# Designing a minibinder against elongation factor 1-beta

The target was elongation factor 1-beta from Artemia salina.

Target sequence: ANIDLKAEKGQEQLNELLANKSYLQGYEPSQEDVAAFNQLNKAPSDKFPYLLRWYKHISSFSDAEKKGFPGIPTSASKEEDDDVDLFGSDEEDEEAEKIKAERMKAYSDKKSKKPAIVAKSSVILDIKPWDDETDMAEMEKLVRSVQMDGLVWGAAKLIPLAYGIKKLSIMCVVEDDKVSIDELQEKISEFEDFVQSVDIAAFNKV

Starting binder: SKEEIIRENRRNVERLGDAVEEVGGERRDLRRMLRILREKMDVLWDIIVRNKDDPDLVRRILRMLKELRKLRIRVLDRIARNQ

Predicted complex (target, then binder):
């Protein structure tokens, strides 16, 4: 359908459509997702949570990867046999990179405007387990075992999600110049038997 | 509907299982498969949260999550062997 994704109503329609699925079609991203992503041009409001989830996911692919998504049948194979060439860049890839760069630049500008004193941020991480059988006490112990210069762990709590499943919500204070949040998330994700995902629930300058 | 949600997502998990078997050994492709698997898990978690009052639906979605976890472990094992 021709949904006008530049209008709020179109975004609402797509958000509802994405509530129960990852992609507009099938089990993997396709050119339909790329087309919708390009029409949006920028990240949607968090009042459309499933659209935002999808947008972040599609945005994580490079221009080369997006070019290689299935859509219009071609004689060329889509398989992984070509690391880069089949996923060459085009106009939509440039816009995705520009949006990612703008978001990263805004975050970077915020950090660079901090005073010369030691700048700190309060971060709340939401960490989801794989299932209801995951030992959440052991997960918290493992998370707290992560040590980085400038990182201080704070309070944690378990937040019920549904039917015996809880997520770990844990606060930390980080020195902005010393701690990379991306690196912290990566280190936590290394506890592969316990951690399904690590999301930033809050990020506030202290 | 509930049954449509289950049917479509179960089919997609099955197709992801096939895709994991077919993915090549390149580290880049294996890491891309991990991102696709995580996205499906995020969708399934969103379904659980919205439907926490329906224990039959939650149980059926949890079973799919356990299948996806097995697929993720298989991909991670392949990445570890290819270092």
């Amino acid at each position: 359908a021709n949904i006008d994704l530049k209008a709020e109503k179109g975004q609402e329609q797509l958000n509802e459509l994405l509530a129960n699925k990852s992609y507009l079609q099938g089990y993997e991203p396709s050119q339909e997702d790329v087309a919708a992503f390009n029409q949006l041009n920028k990240a949607p409001s968090d009042k459309f949570p499933y659209l935002l989830r999808w947008y972040k996911h599609i945005s994580s692919f490079s221009d080369a990867e997006k070019k290689g998504f299935p859509g219009i049948p071609t004689s060329a194979s889509k398989e992984e046999d070509d690391d880069v060439d089949l996923f060459g860049s085009d106009e939509e890839d440039e816009e995705a990179e520009k949006i990612k760069a703008e978001r990263m630049k805004a975050y970077s500008d915020k950090k660079s405007k901090k005073p010369a004193i030691v700048a700190k941020s309060s971060v709340i991480l939401d960490i989801k387990p794989w299932d209801d059988e995951t030992d959440m006490a052991e997960m918290e112990k493992l998370v707290r075992s992560v040590q980085m210069d400038g990182l201080v762990w704070g309070a944690a709590k378990l937040i019920p999600l549904a039917y015996g499943i809880k997520k770990l919500s844990i606060m930390c204070v980080v020195e902005d110049d010393k701690v990379s949040i991306d690196e912290l998330q990566e280190k936590i994700s290394e506890f592969e038997d316990f951690v399904q995902s690590v999301d930033i629930a809050a990020f506030n300058k202290v | 509907s509930k049954e449509e949600i289950i049917r479509e997502n179960r089919r997609n998990v099955e197709r992801l299982g096939d895709a994991v078997e077919e993915v090549g050994g390149e580290r880049r492709d294996l890491r891309r498969m991990l991102r696709i698997l995580r996205e499906k898990m995020d969708v399934l978690w969103d379904i659980i949260v919205r439907n926490k009052d329906d224990p039959d639906l939650v149980r059926r979605i949890l079973r799919m999550l356990k299948e996806l976890r097995k697929l993720r472990i298989r991909v991670l094992d392949r990445i570890a062997r290819n270092q």

Every structure and outcome below was computed, and none was confirmed by experiment.

## Trial 1

The binder edits were Arg15 to Phe in helix 1 and Glu39 to Thr in helix 2, and the predicted hold on the target was slightly tighter. Phe15 lay against target Tyr27, as the arginine had. Position 39 gave up a salt bridge to target Arg53, while the shorter threonine made a hydrogen bond to target His57. Neither edit could be credited alone, and both were carried forward.

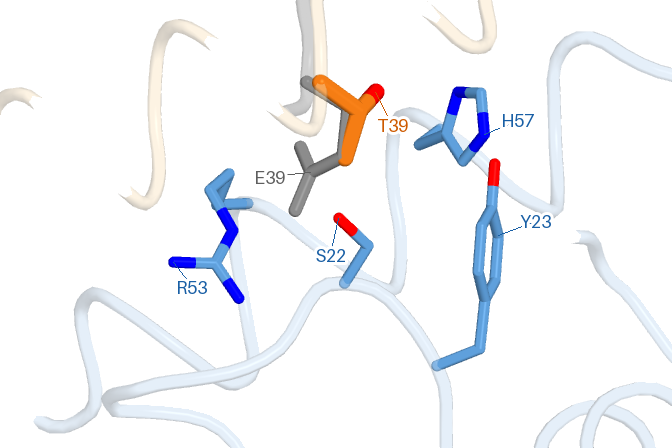
Binder Glu39 to Thr, with the old side chain gray, the new one orange, and target Ser22, Tyr23, Arg53 and His57 blue. Here and below, any dashes link polar atoms that lie close in one sampled model; the text counts only contacts that most of the models share.

## Trial 2

This trial looked at Asn12 to Glu in helix 1, with Thr39 to Asn and Asp42 to Arg in helix 2. The prediction was binding about equal to that of the best design so far. Glu12 added a hydrogen bond to target Ser22, Asn39 lost the one to target His57, and Arg42 traded a hydrogen bond to target Gln196 for a salt bridge to target Asp199. The binder shifted, and gains and losses apparently cancelled. The edits were dropped.

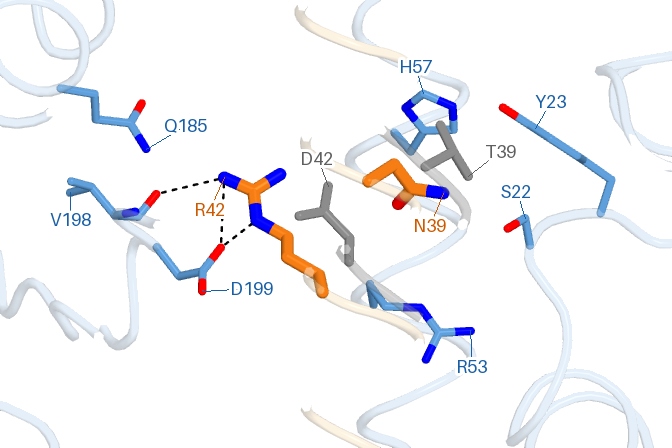
Binder Asp42 to Arg and Thr39 to Asn, with target Arg53, His57, Val198 and Asp199.

## Trial 3

With Arg38 to Glu and Asp42 to Met applied in helix 2, predicted binding was slightly enhanced. Asp42 had hydrogen-bonded to target Gln196, whereas methionine lay across target Arg53, Trp130 and Gln196, whose flat faces plausibly suited a flexible, nonpolar side chain. Glu38 stayed against target Trp130, although it lost a hydrogen bond to the Gln196 backbone and approached the like charge of target Glu192. Both edits were kept.

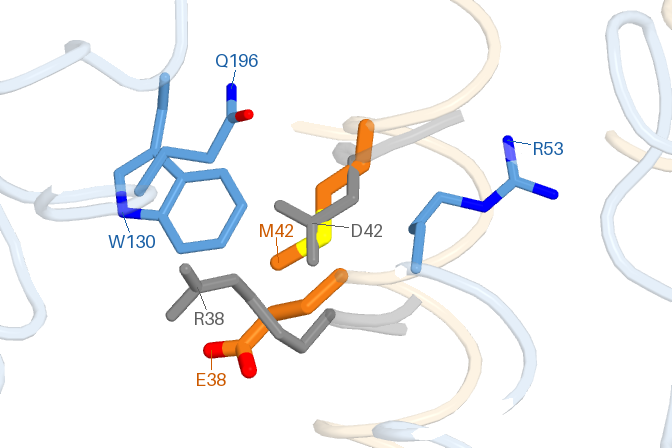
Binder Asp42 to Met and Arg38 to Glu, with target Arg53, Trp130 and Gln196.

## Trial 4

After Thr39 to His, Met41 to Val and Val43 to Tyr, all in helix 2, affinity was expected to decrease. His39 touched more of the target, Val41 still met target Trp130, and Tyr43 added a hydrogen bond to the backbone of target Asn20. However, binder Ile5 and Asn9 lost their contacts with Asn20, so the bulky tyrosine may have crowded helix 1. The edits were discarded.

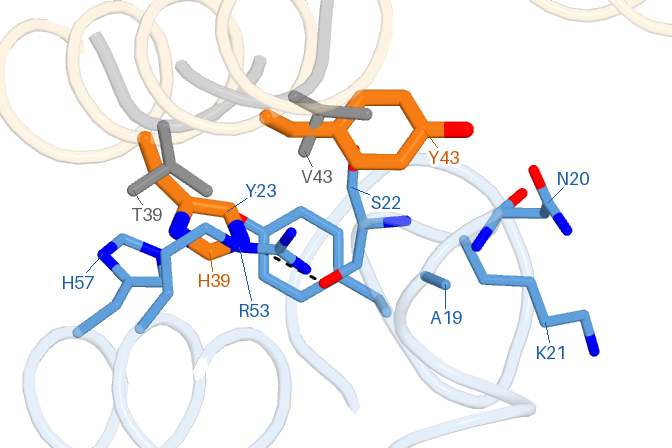
Binder Val43 to Tyr and Thr39 to His, with target Asn20, Lys21, Ser22, Arg53 and His57.

## Trial 5

The edits were Val43 to Lys in helix 2 and Arg72 to Leu in helix 3, and the modelled hold was far looser. Val43 had nestled among target Asn20, Lys21, Ser22 and Arg53, while Arg72 had reached target Trp130 and Glu192. The edited binder could not be placed reliably. A lysine beside the target's positive charges was a plausible cause, though it was not tested alone. Neither edit was kept.

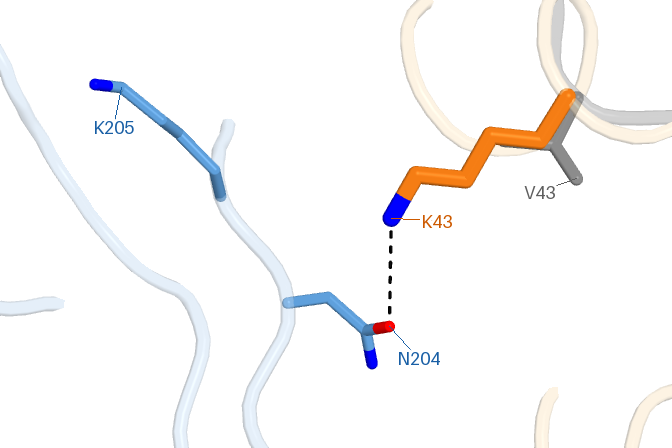
Binder Val43 to Lys, with the old binder laid onto the new pose and target Asn204 and Lys205 drawn.

## Trial 6

This trial examined Ile47 to Thr in helix 2 and Arg72 to Trp in helix 3, which were predicted to do little to binding. Thr47 turned a simple contact with target Asn20 into a hydrogen bond. Trp72 lost the arginine's hydrogen bond to the backbone of target Glu192 but rested against target Trp130, Glu192 and Asp193. Arginine thus seemed dispensable there, and the best design so far stood.

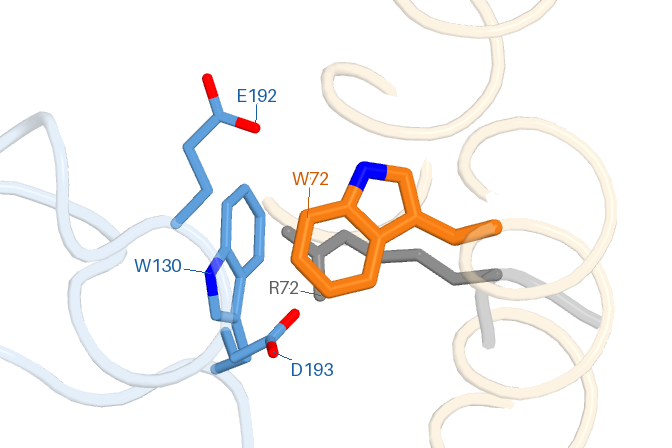
Binder Arg72 to Trp, with target Trp130, Glu192 and Asp193.

## Trial 7

With Val43 to Lys and Trp45 to Arg applied in helix 2, computed binding was greatly reduced. Trp45 had sat among target Lys128, Leu161, Ile165 and Gln196, a partly greasy site likely to suit a ring better than a charge. No trustworthy arrangement of the complex emerged, so new contacts could not be read. Lys43 had now accompanied two large losses, which strengthened the suspicion against it. Both edits were dropped.

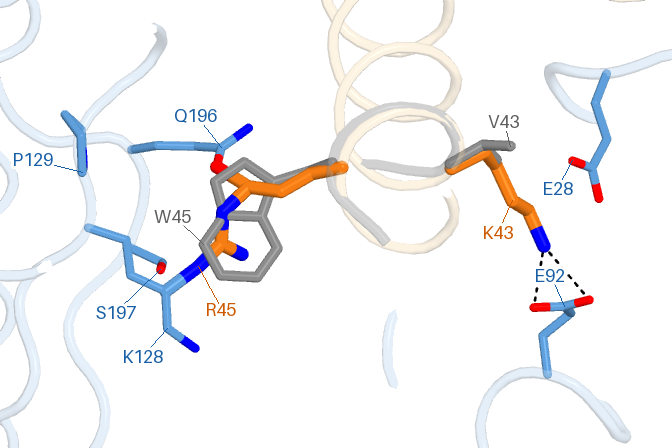
Binder Trp45 to Arg and Val43 to Lys, with the old binder laid onto the new pose and target Lys128, Pro129 and Gln196 among the residues drawn.

## Trial 8

Following Ile36 to Trp and Trp45 to Leu in helix 2, affinity was predicted to fall. Trp36 kept its contact with target Pro29 and added Glu28. Leu45 reached only target Ile165, giving up Lys128, Leu161, Gln196 and a hydrogen bond to the Pro129 backbone. Leucine was probably too small to fill that site. Neither edit was carried forward.

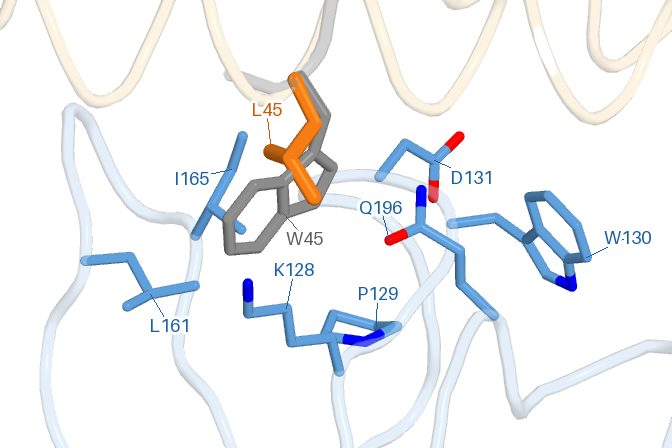
Binder Trp45 to Leu, with target Lys128, Pro129, Leu161, Ile165 and Gln196.

## Trial 9

The edits were Thr39 to Tyr, Lys40 to His and Ile47 to Met in helix 2, and the predicted hold was about the same. Lys40 had only grazed the target, whereas His40 hydrogen-bonded to target Ser22 and the backbone of Tyr27. Tyr39 spread onto target Tyr23, Arg53 and Trp54, and Met47 stayed on target Asn20. Losses elsewhere, including the salt bridge from binder Arg31 to target Glu192, may have offset these gains. The edits were set aside.

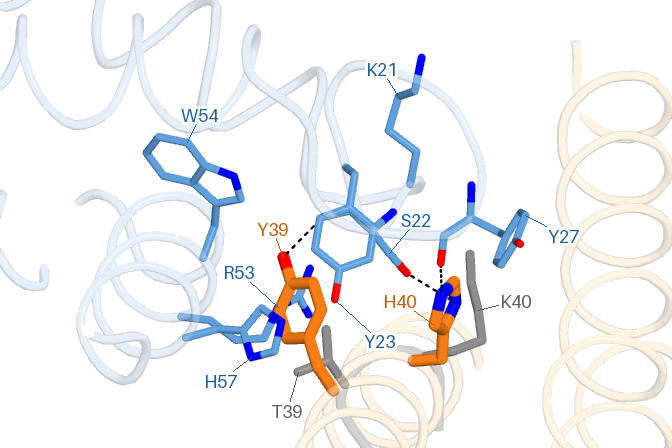
Binder Thr39 to Tyr and Lys40 to His, with target Ser22, Tyr23, Tyr27, Trp54 and His57.

## Trial 10

This trial looked at Ile5 to His in helix 1 and Glu38 to Trp in helix 2, and the prediction was reduced binding. His5 added a hydrogen bond to target Asn20. Trp38 removed the like charge near target Glu192 and extended from target Trp130 to Gln196 and Ser197. These apparent gains did not explain the result, although binder Leu16, Arg31 and Arg32 lost contacts. Neither edit was kept.

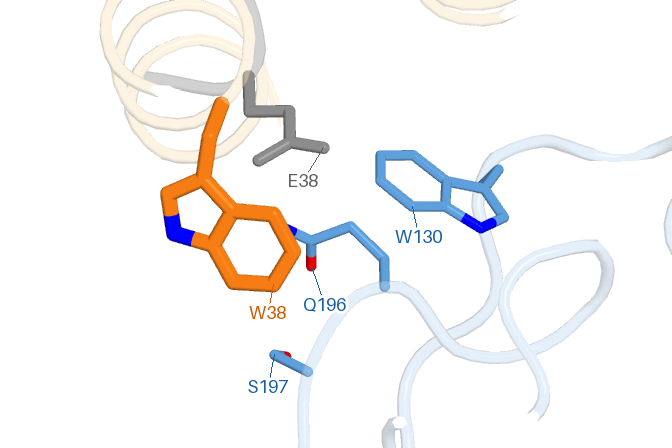
Binder Glu38 to Trp, with target Trp130, Gln196 and Ser197.

## Trial 11

With Leu16 to Trp, Met42 to Asn and Leu65 to Met applied, one in each helix, modelled binding was reduced. Trp16 gained a hydrogen bond to the backbone of target Tyr27. The short Asn42, however, lost target Trp130 and scarcely reached Arg53 and Gln196, while Met65 left target Asp131. Thinner coverage around Trp130 may have outweighed the gain. The edits were discarded.

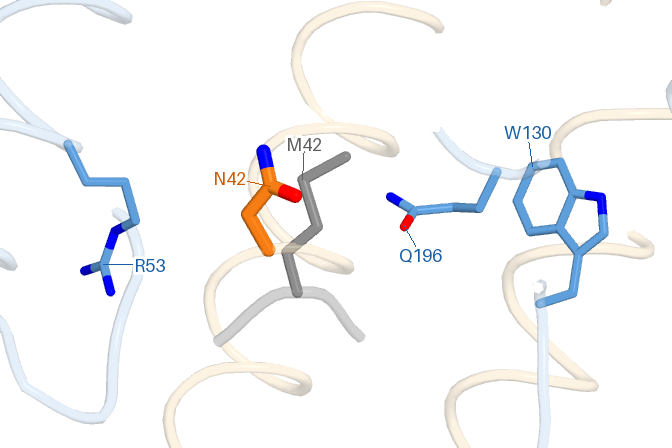
Binder Met42 to Asn, with target Arg53, Trp130 and Gln196.

## Trial 12

After Arg35 to Tyr and Arg50 to Leu in helix 2, with Leu76 to His in helix 3, affinity was expected to drop sharply. Arg35 had formed a salt bridge to target Glu65 and a hydrogen bond to the Ser60 backbone. Arg50 had hydrogen-bonded to target Ala19, Asn20 and Tyr50, while Leu76 had made little contact. Losing the arginines' polar links may have mattered, but the new placement was too uncertain to interpret. No edit was kept.

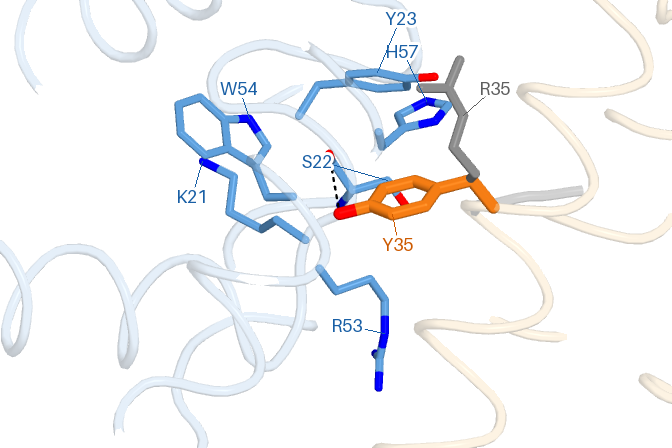
Binder Arg35 to Tyr, with the old binder laid onto the new pose and target Ser22, Tyr23, Arg53 and His57 among the residues drawn.

## Trial 13

The edits were Met42 to Glu and Ile48 to Val in helix 2, with Lys66 to Arg in helix 3, and the computed hold was essentially unchanged. Arg66 preserved the salt bridges to target Asp132 and Glu133, as expected of another positive side chain. Glu42 retained only target Gln196, and Val48 drew back from target Ile165. New contacts, such as binder Leu62 against Ile165, perhaps compensated. The best design so far stood.

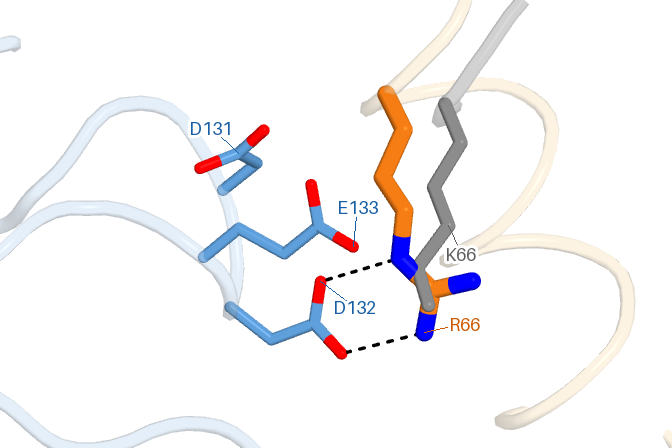
Binder Lys66 to Arg, with target Asp131, Asp132 and Glu133.

## Trial 14

This trial examined Lys40 to His and Ile47 to Leu in helix 2, with Leu76 to Lys in helix 3, and the prediction was enhanced binding. His40 again hydrogen-bonded to target Ser22 and Tyr27, and Leu47 remained on target Asn20. Where Leu76 had merely brushed target Glu192 and Asp193, lysine formed salt bridges with both. Because His40 had appeared in the neutral trial 9, this charge pairing was an attractive explanation, though it was not isolated. All three edits were carried forward.

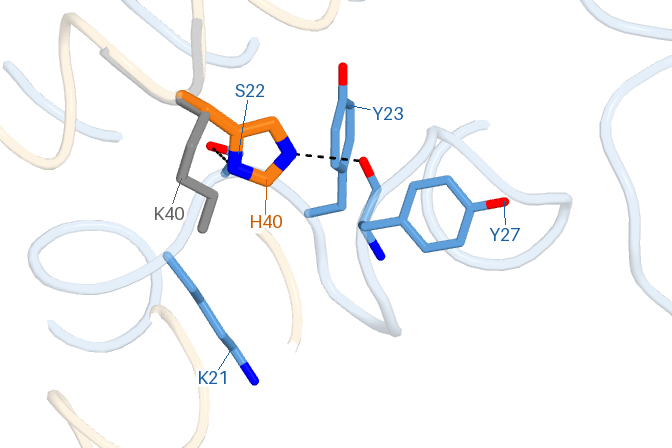
Binder Lys40 to His, with target Lys21, Ser22, Tyr23 and Tyr27.

## Trial 15

With Thr39 to His and Trp45 to Phe applied in helix 2, and Arg69 to Lys in helix 3, predicted binding was enhanced. His39 added a hydrogen bond to the backbone of target Ser22 and contact with target Arg53. Phe45 lost the hydrogen bond to target Pro129 but kept a ring against Lys128, Trp130, Leu161 and Ile165. Lys69 maintained the salt bridges to target Asp131 and Glu133. All three were kept, and the result hinted that His39 had not caused the loss in trial 4.

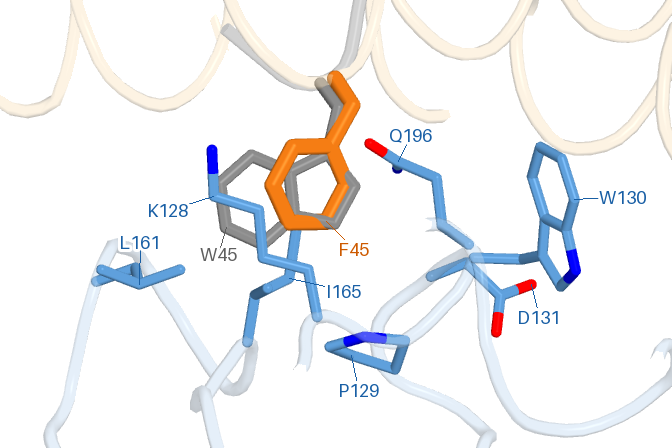
Binder Trp45 to Phe, with target Lys128, Pro129, Trp130, Leu161 and Ile165.

## Trial 16

Following Glu26 to Arg in a loop, Arg50 to Met in helix 2 and Met64 to Leu in helix 3, affinity was expected to stay about level. Positions 26 and 64 made no lasting contact with the target before or after. Met50 lost a salt bridge to target Glu16 but still leaned on target Tyr50, suggesting that this design did not need the charge. The edits were not adopted.

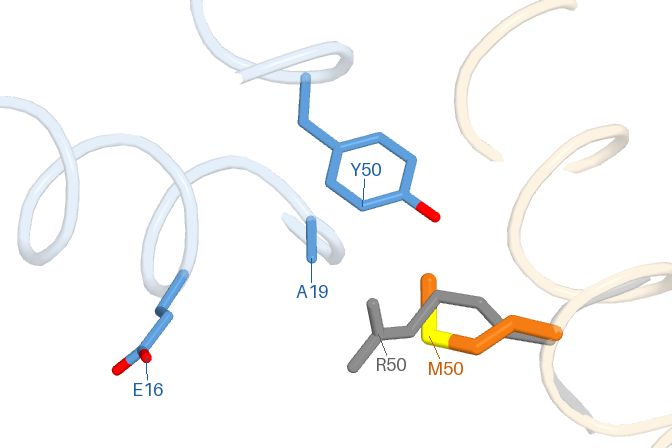
Binder Arg50 to Met, with target Glu16, Ala19 and Tyr50.

## Trial 17

The edits were Phe15 to Arg in helix 1, with Met42 to Asp and Phe45 to Trp in helix 2, and the predicted hold was far looser. Each restored a starting residue. Arg15 still met target Tyr27, Asp42 traded contact with target Gln196 for a salt bridge to target Lys128, and Trp45 hydrogen-bonded to target Pro129 and Gln196. Binder Glu38 and Val58 lost target Trp130 and Tyr163 respectively, but the contacts did not explain so large a drop. The edits were discarded.

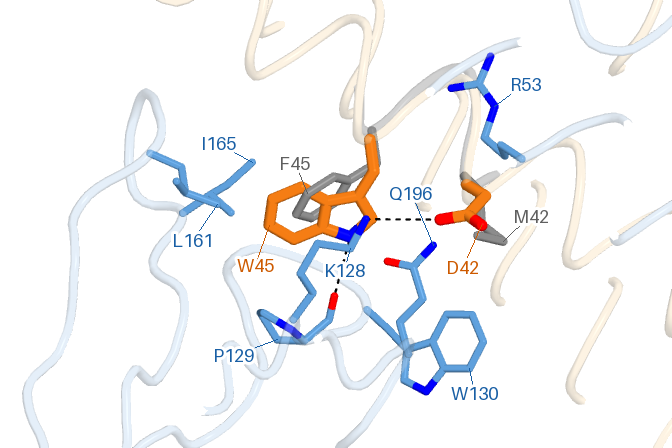
Binder Phe45 to Trp and Met42 to Asp, with target Arg53, Lys128, Pro129 and Gln196.

## The overall best design

The best design came from trial 15 and built on trials 1, 3 and 14. It was predicted to bind far better than the start, with a confidently modelled interface. Its net edits were Arg15 to Phe, Arg38 to Glu, Glu39 to His, Lys40 to His, Asp42 to Met, Trp45 to Phe, Ile47 to Leu, Arg69 to Lys and Leu76 to Lys.

Final binder: SKEEIIRENRRNVEFLGDAVEEVGGERRDLRRMLRILEHHMMVLFDLIVRNKDDPDLVRRILRMLKELKKLRIRVKDRIARNQ

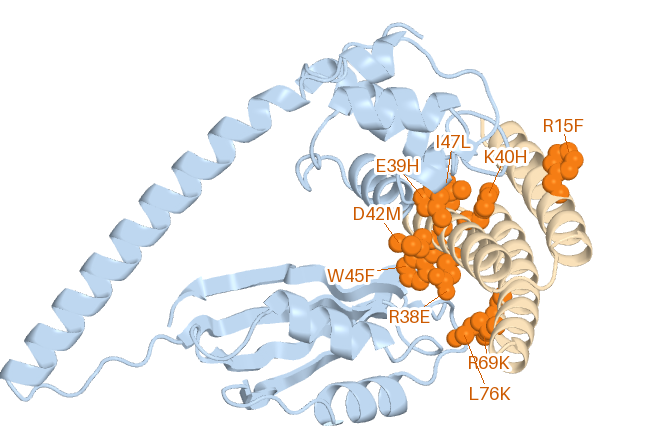
The whole final complex, with the target pale blue, the binder pale orange, and side chains that differ from the start as orange spheres.

## What this target wants from a binder

Edits always came in groups, so each preference was an inference. Binder helix 2 carried most of the interface. There the predictions favored an aromatic ring at 45, against target Leu161 and Ile165, and a small nonpolar valine at 43, beside target Lys21 and Arg53. They also favored histidines at 39 and 40, which combined ring contacts with hydrogen bonds around target Ser22, and methionine at 42, although the similarly long glutamate and arginine were tolerated.

Along helix 3, the predictions favored positive side chains at 66, 69 and 76, facing the target's acidic loops at Asp131 to Glu133 and Glu192 to Asp193. Position 72 accepted arginine or tryptophan. The best design also kept Phe15 against target Tyr27 and Arg35 paired with target Glu65.

The predictions disfavored combinations that put lysine or tyrosine at binder position 43, leucine or arginine at 45, short polar residues at 42 or tryptophan at 38, as well as the one that removed Arg35 and Arg50 together.